# Editing a minibinder against the transcriptional regulator AcrR

The target is AcrR, a helix-turn-helix transcriptional regulator from Paracoccaceae, and the binder is an 80-residue minibinder. All structures and binding outcomes described here are computed, not measured.

Target sequence: MTNEPFYIDIGDPAGKQRILREGLRLFAEKGLSATSIRDIAAATGLTNPALYKHFKTKDDLALALFERSYSELLKRLMIAVRSEKGFPQRFKAFIAAYASFFDENSHATMFTTDNLATLWPQASERLKHRTVITVLRELLEEGRTAQLVNREEDINLQLSLVIGTLGQVSRQLYLGSFPGPAVRYVDGVTRILRAGLT

Starting binder: GKPDDDDDDDDWDDDDDDDDSWASFFSASGDVDDDELERILAFLLEEGFLTESEVKEARDNPEMRYIALEIYEYVKKKEA

In silico complex, binder last:
Amino acid sequence: MTNEPFYIDIGDPAGKQRILREGLRLFAEKGLSATSIRDIAAATGLTNPALYKHFKTKDDLALALFERSYSELLKRLMIAVRSEKGFPQRFKAFIAAYASFFDENSHATMFTTDNLATLWPQASERLKHRTVITVLRELLEEGRTAQLVNREEDINLQLSLVIGTLGQVSRQLYLGSFPGPAVRYVDGVTRILRAGLT
Amino acid sequence: GKPDDDDDDDDWDDDDDDDDSWASFFSASGDVDDDELERILAFLLEEGFLTESEVKEARDNPEMRYIALEIYEYVKKKEA
Repeated sequence: MTNEPFYIDIGDPAGKQRILREGLRLFAEKGLSATSIRDIAAATGLTNPALYKHFKTKDDLALALFERSYSELLKRLMIAVRSEKGFPQRFKAFIAAYASFFDENSHATMFTTDNLATLWPQASERLKHRTVITVLRELLEEGRTAQLVNREEDINLQLSLVIGTLGQVSRQLYLGSFPGPAVRYVDGVTRILRAGLT
Repeated sequence: GKPDDDDDDDDWDDDDDDDDSWASFFSASGDVDDDELERILAFLLEEGFLTESEVKEARDNPEMRYIALEIYEYVKKKEA
């Protein structure tokens, strides 16, 4: 029933909804820096003053989309992980939730990952309280305690392995380097990452 | 006139509070009363789905509350 993208609030004015949809698409497809307010105006059919009434700057729009996208990804990861018991099941759930999010929201995934360094410093403190890295670190520590993740390696390298792999696989899928959907690779990615974490 | 005098007919210049309601973004399962919430949180804690810290957070943080409620719905559906 609910076909609205997660980044659109039910009560958003119609113009704002169009700005959010077209802004996200353009930011993901062209890049944040390469997308102008005029591009968004053309794509939405709105005048520049009409855009300005909803978002004062391109950066304000980008930050809103970033915070909504990051929060949704984090929420889905937490639900997936916390709904399982034990490291093996939780780790696979993390991978599966990330893959499912990409399959359903590739523009949001690519926009968020491509602009993390630029937009993260501007994000609200609410968003910085709990992060994707925090969730993954806690999960890997659980695995280390259970002796399923190597306790002698630097956990930062283990974090980099998992996040880097998920990011790179997503980018290659987005660019069409190999066929989707991402969920078809969950078992393989999980096995490769588990082996690398021992 | 307001400051920023940027009046356009396509622009809904009414102060629509939807942009300020990030809480509604996370309250899709938020119709639970306080007594039911406490029963759900107690279940999630006892069964090991949430930590004590996360249960405490869920009482005050709508984002964490939504997560807790979604975990509960997921777990209960798996039991069916």

The site centers on a target helix bearing Lys75, Met78, Ile79, Arg82 and Ser83, followed by a loop with Glu84 and Lys85. Arg126 and Arg130 add positive charge nearby. The binder lays its fourth helix against this surface, while its aspartate-rich N-terminal loop reaches toward the target's Pro13 and Lys16. Each round edits the running best, initially the starting design.

## Round 1: D18E, S21G, M64K

In the binder's N-terminal loop, Asp18 has no lasting target contact and Ser21 grazes the target's Asp9. Met64, in helix 4, rests against the target's Met78. The variant is predicted to bind worse and is dropped. It cannot be placed reliably on the target. Putting a charge against methionine is a plausible cause, though the edits are not tested separately.

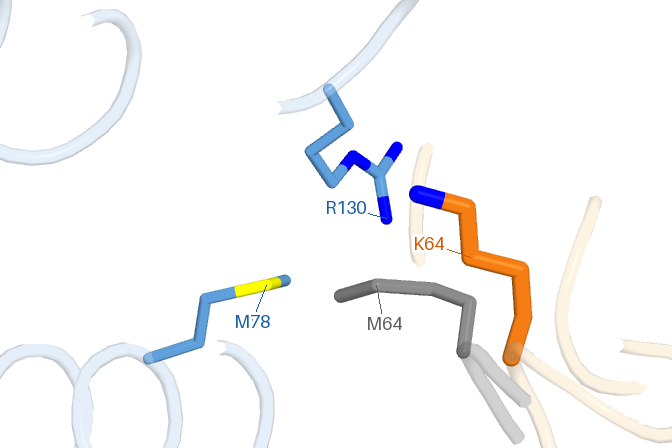
M64K near the target's Met78 and Arg130, with the old side chain gray, the new one orange and target residues blue. Only one of the repeated predictions is pictured each time, with dashes for its possible hydrogen bonds; the text follows the consensus of the predictions, so the two can differ.

## Round 2: D13N, E63R, Y66F

The binder's loop residue Asp13 holds no persistent contact. In helix 4, Glu63 forms a salt bridge with the target's Arg126, and Tyr66 lies against its Lys75. Predicted binding is worse, and the edits are discarded. No dependable complex emerges, perhaps because E63R turns an attraction into a repulsion between arginines.

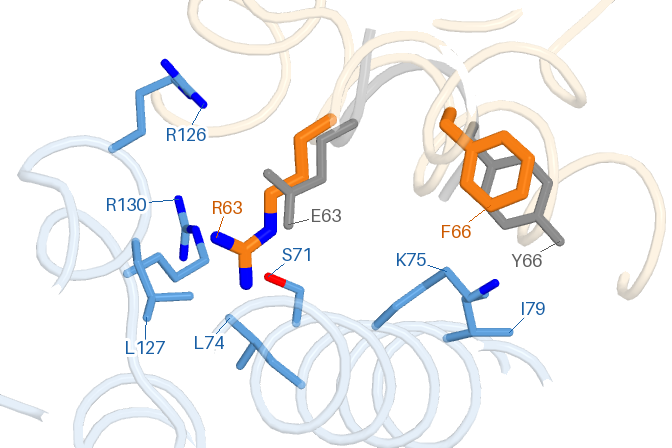
E63R and Y66F, with target residues including Lys75, Arg126 and Arg130.

## Round 3: I67L

Ile67, in the binder's helix 4, nestles among the target's Lys75, Met78 and Ile79. With this edit alone, the design is predicted to bind worse, so isoleucine stays. The variant's position on the target is uncertain. Leucine is similarly hydrophobic but branches farther from the backbone, which suggests that shape matters here.

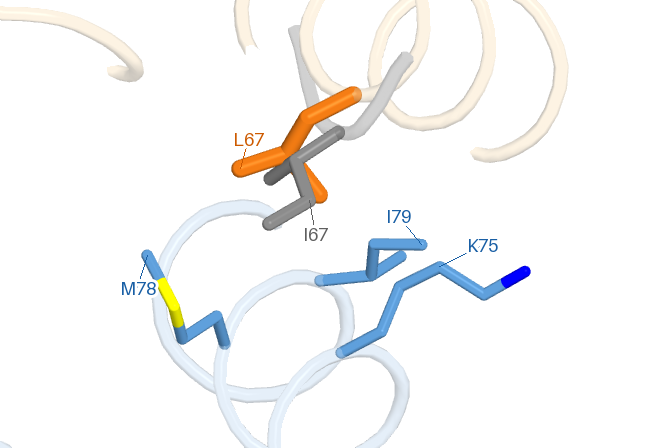
I67L beside the target's Lys75, Met78 and Ile79.

## Round 4: D10G, I67R, E70D

The binder's loop residue Asp10 brushes the target's Ala50, Ile67 occupies the patch just described, and Glu70 leans on the target's Ile79. This combination is predicted to bind worse and is set aside. It has no reliable placement. Arginine probably suits the largely nonpolar patch poorly, and the shorter Asp70 may also cover less of Ile79.

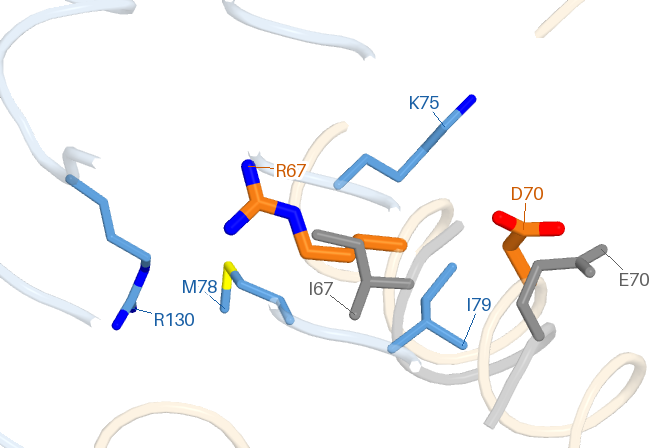
I67R and E70D, overlaid on the earlier pose, near the target's Lys75, Met78, Ile79 and Arg130.

## Round 5: D18R

This edit reverses the charge of the binder's Asp18, which has no regular partner on the target. Predicted binding is about the same, and the running best stands. The binder repositions, but Arg18 finds no partner either, which may explain the indifference.

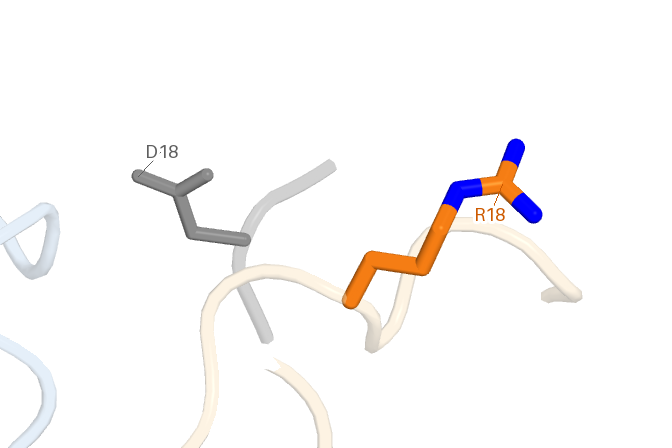
D18R, with the old binder overlaid on the new pose and no target residue close enough to draw.

## Round 6: D13E, F25A, E57Q

The binder's Asp13 is unengaged, Phe25 in helix 1 lies against the target's Arg68, and Glu57 in helix 3 pairs with its Arg130. The variant is predicted to bind worse and is not kept. Its binding geometry is unresolved. Losing the aromatic ring, the salt bridge or both could be responsible.

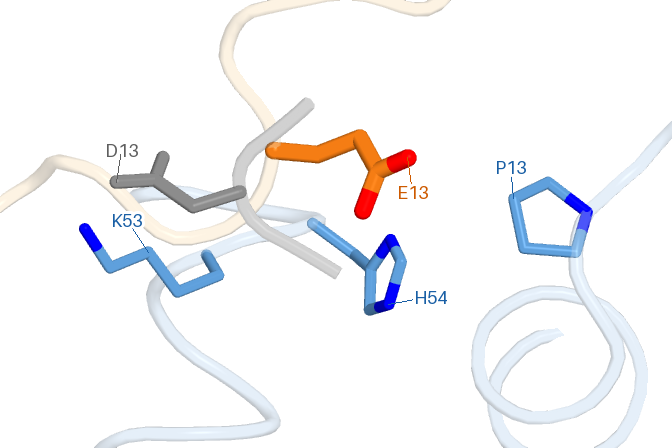
D13E, overlaid on the earlier pose, near the target's Pro13, Lys53 and His54.

## Round 7: D11F

Asp11, in the binder's acidic loop, makes no sustained target contact. Phenylalanine leaves predicted binding essentially unchanged and is not adopted. Although the binder moves, the ring finds no steady partner, so it presumably adds little to the interface.

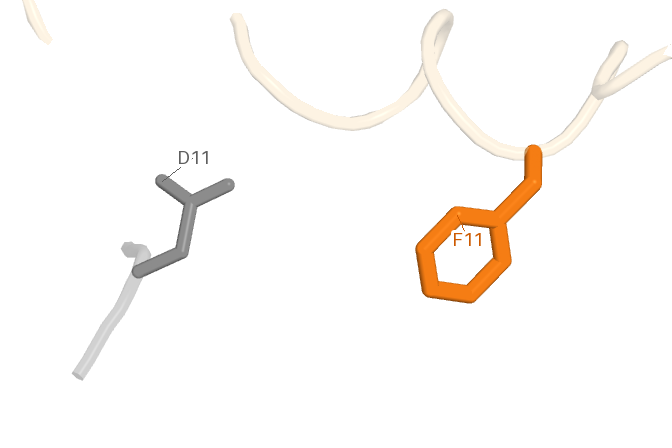
D11F, with the old binder overlaid on the new pose and no target residue within drawing range.

## Round 8: F49Y, E70M, K78R

The binder's Phe49, in the loop after helix 2, sits against the target's Ser83 and Lys85. In helix 4, Glu70 touches the target's Ile79 and Lys78 forms a salt bridge with its Glu84. The variant is predicted to bind better and becomes the running best.

The binder resettles with all these contacts preserved, and Arg78 adds a hydrogen bond to the backbone of Ser83. Arginine's guanidinium group can serve several acceptors at once, and methionine is a more natural neighbor for isoleucine than glutamate is. Either may help, but no edit can be credited alone.

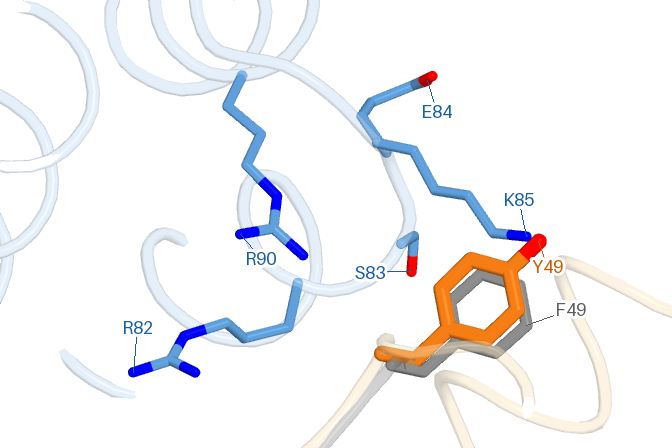
F49Y beside the target's Arg82, Ser83, Glu84, Lys85 and Arg90.

## Round 9: D19P, E54K, I67R

The binder's Asp19 now lacks a stable contact. Glu54, in helix 3, forms a salt bridge with the target's Arg82 while lying near its Glu138, and Ile67 still meets Lys75, Met78 and Ile79. Predicted binding is far worse, and the edits are rejected. No credible complex forms in the model. Two new positive charges, one facing Arg82 and one in the nonpolar patch, are likely liabilities.

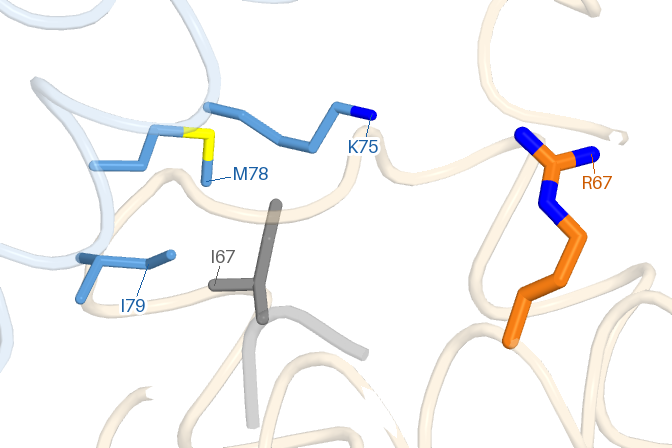
I67R, overlaid on the earlier pose, against the target's Lys75, Met78 and Ile79.

## Round 10: S21K, L50I, E57L

The binder's Ser21 is currently unengaged, its loop residue Leu50 contacts the target's Arg82, and Glu57 pairs with Arg130. The result is predicted to bind worse, leaving the running best in place.

In the altered pose, Lys21 approaches the target's like-charged Lys16, Ile50 loses hold of Arg82, and Leu57 merely skims His129. These costs apparently outweigh a new contact between the binder's Trp22 and the target's Arg126.

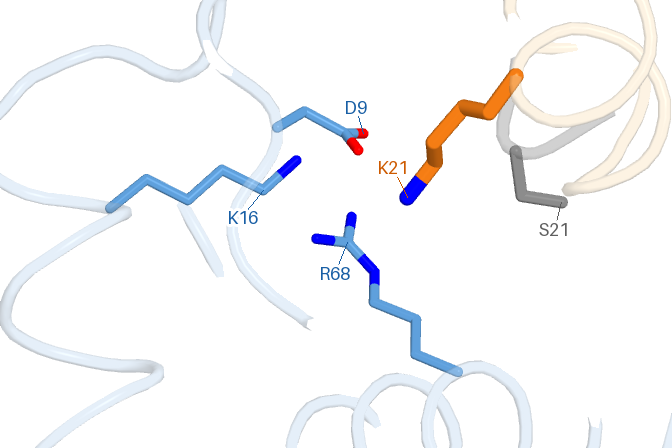
S21K near the target's Asp9, Lys16 and Arg68, with the old binder overlaid on the new pose.

## Round 11: Y74K

Tyr74, in the binder's helix 4, rests on the target's Ser83. The lysine variant is predicted to bind better and is carried forward. Lys74 keeps that contact, while the binder shifts and its Glu57 gains a hydrogen bond to the target's His129. A slimmer, flexible side chain may allow better seating, though the local contacts do not establish why.

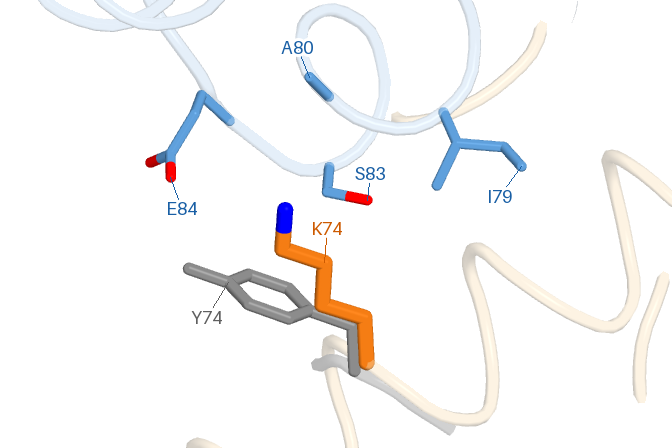
Y74K near the target's Ile79, Ala80, Ser83 and Glu84.

## Round 12: G48H, E54Y, K74I

The binder's loop residue Gly48 makes a backbone hydrogen bond to the target's Arg90, Glu54 pairs with Arg82, and Lys74 contacts Ser83. Together the edits are predicted to bind worse, and none is retained.

His48 preserves the backbone bond, but Tyr54 trades the salt bridge for contact with the target's Met78 and Arg130. Ile74 only grazes Ile79 and Ser83, and the binder's Met64 loses Met78 as the pose changes. Tyrosine's new contacts seem insufficient compensation.

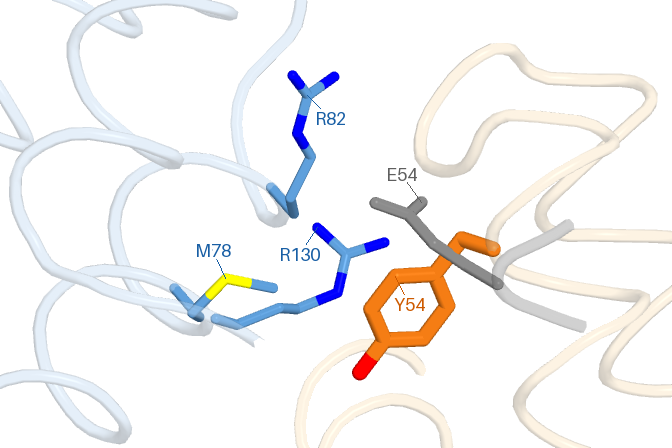
E54Y among the target's Met78, Arg82 and Arg130.

## Round 13: E57Y, I67P, I71K

The binder's Glu57 engages the target's His129 and Arg130. In helix 4, Ile67 covers Lys75, Met78 and Ile79, and Ile71 touches Ile79 and Arg82. This variant is predicted to bind far worse and is abandoned. It cannot be positioned with confidence. Proline may distort the helix, Lys71 would face Arg82, and Tyr57 cannot maintain the salt bridge.

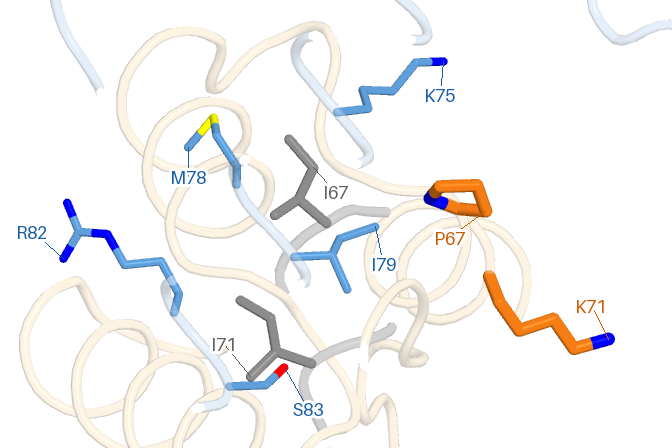
I71K and I67P, overlaid on the earlier pose, with the target's Lys75, Met78, Ile79, Arg82 and Ser83.

## Round 14: D20G, I71A, V75I

The binder's loop residue Asp20 has no steady partner. In helix 4, Ile71 lies against the target's Ile79 and Arg82, and Val75 against its Ser83. The design is predicted to bind better and takes over as the running best.

Gly20 stays unengaged, Ala71 touches Arg82 and Ser83, and Ile75 keeps Ser83. The binder's Tyr49 gains contact with the target's Glu84 and a backbone hydrogen bond to Arg90, and Glu54 now also nestles against Arg82. Shrinking one side chain while enlarging its neighbor a turn away may improve the fit, although neither edit is isolated.

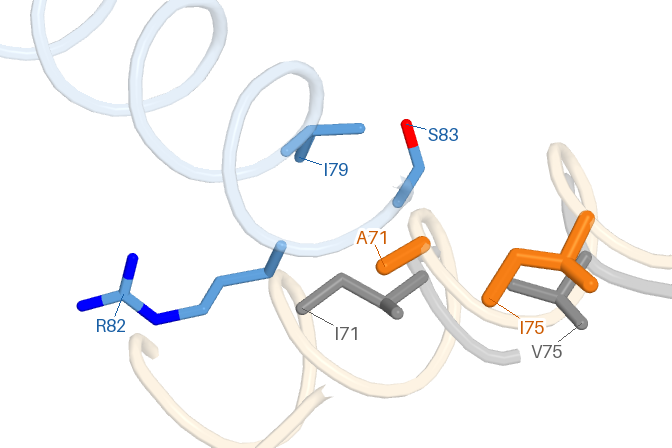
I71A and V75I facing the target's Ile79, Arg82 and Ser83.

## Round 15: G20F, S21D, E47F

The binder's Gly20 is free of the target, and Ser21 brushes the target's Asp9. Glu47, in helix 2, holds the target's Lys85 through a salt bridge and a backbone hydrogen bond. Predicted binding is about level, so the edits are left behind.

After a shift, Phe20 contacts the target's Tyr7, Asp9 and Arg68, Asp21 makes a backbone hydrogen bond to Asp9, and Trp22 reaches Glu67, Arg68 and Ser71. Phe47 retains only the backbone bond. The lost salt bridge may offset the gains.

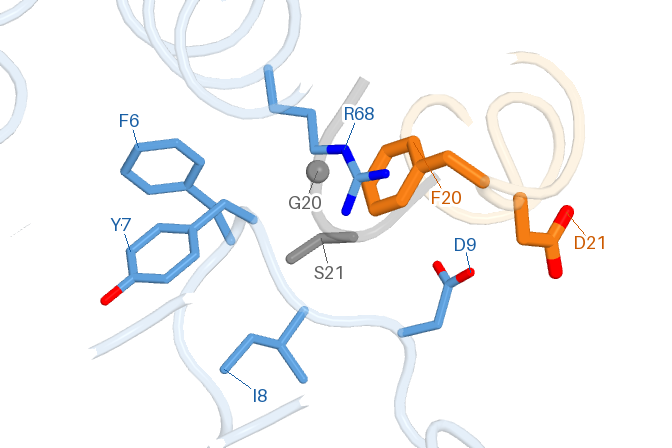
G20F and S21D near the target's Phe6 through Asp9 and Arg68, with the old binder overlaid on the new pose.

## Round 16: D18N, D19N, Y66F

The binder's Asp18 now pairs with the target's Arg68 but lies near its like-charged Asp9. Asp19 skims Arg68, and Tyr66 rests against Lys75. The variant is predicted to bind about equally well, and the running best is unchanged.

In the adjusted pose, neither asparagine holds a contact, so attraction and repulsion disappear together. Phe66 still meets Lys75, suggesting that the hydroxyl is dispensable and that round 2 suffered from its other edits.

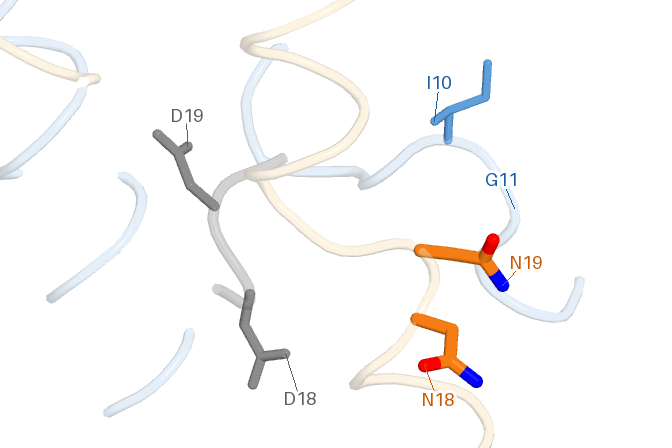
D18N and D19N near the target's Ile10 and Gly11, with the old binder overlaid on the new pose.

## The resulting design

The overall best comes from round 14 and carries D20G, F49Y, E70M, I71A, Y74K, V75I and K78R. It is predicted to bind far better than the start, with a confidently modelled interface.

Final binder: GKPDDDDDDDDWDDDDDDDGSWASFFSASGDVDDDELERILAFLLEEGYLTESEVKEARDNPEMRYIALMAYEKIKKREA

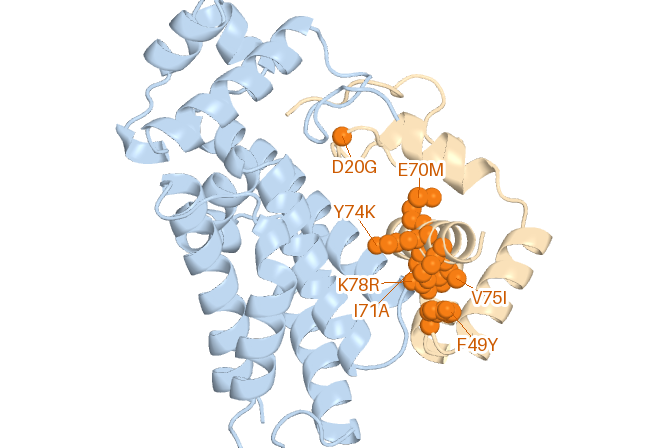
The whole final complex, with the target pale blue, the binder pale orange and side chains changed from the start as orange spheres.

## What this target wants from a binder

The predictions favor a helix that covers the target's Lys75, Met78 and Ile79 with nonpolar side chains: Met64, Ile67, Met70 and an aromatic ring at binder position 66. Ile67 appears especially particular, since even leucine is predicted to bind worse. Around the target's Ser83, the favored combination is a small Ala71, a flexible Lys74 and a nonpolar Ile75, with Arg78 reaching Glu84.

At the rim, the predictions favor acidic binder residues facing basic target ones: Glu47 with Lys85, Glu54 with Arg82, Glu57 with Arg130 and Glu63 with Arg126. The binder's Gly48 and Tyr49 offer backbone hydrogen bonds to Arg90, while Leu50 rests against Arg82.

Best avoided are positive charges at positions 64, 67 and 71, proline within helix 4, and loss of the rim glutamates, although this evidence comes from combined edits. Changes confined to the acidic N-terminal loop bring no predicted gain.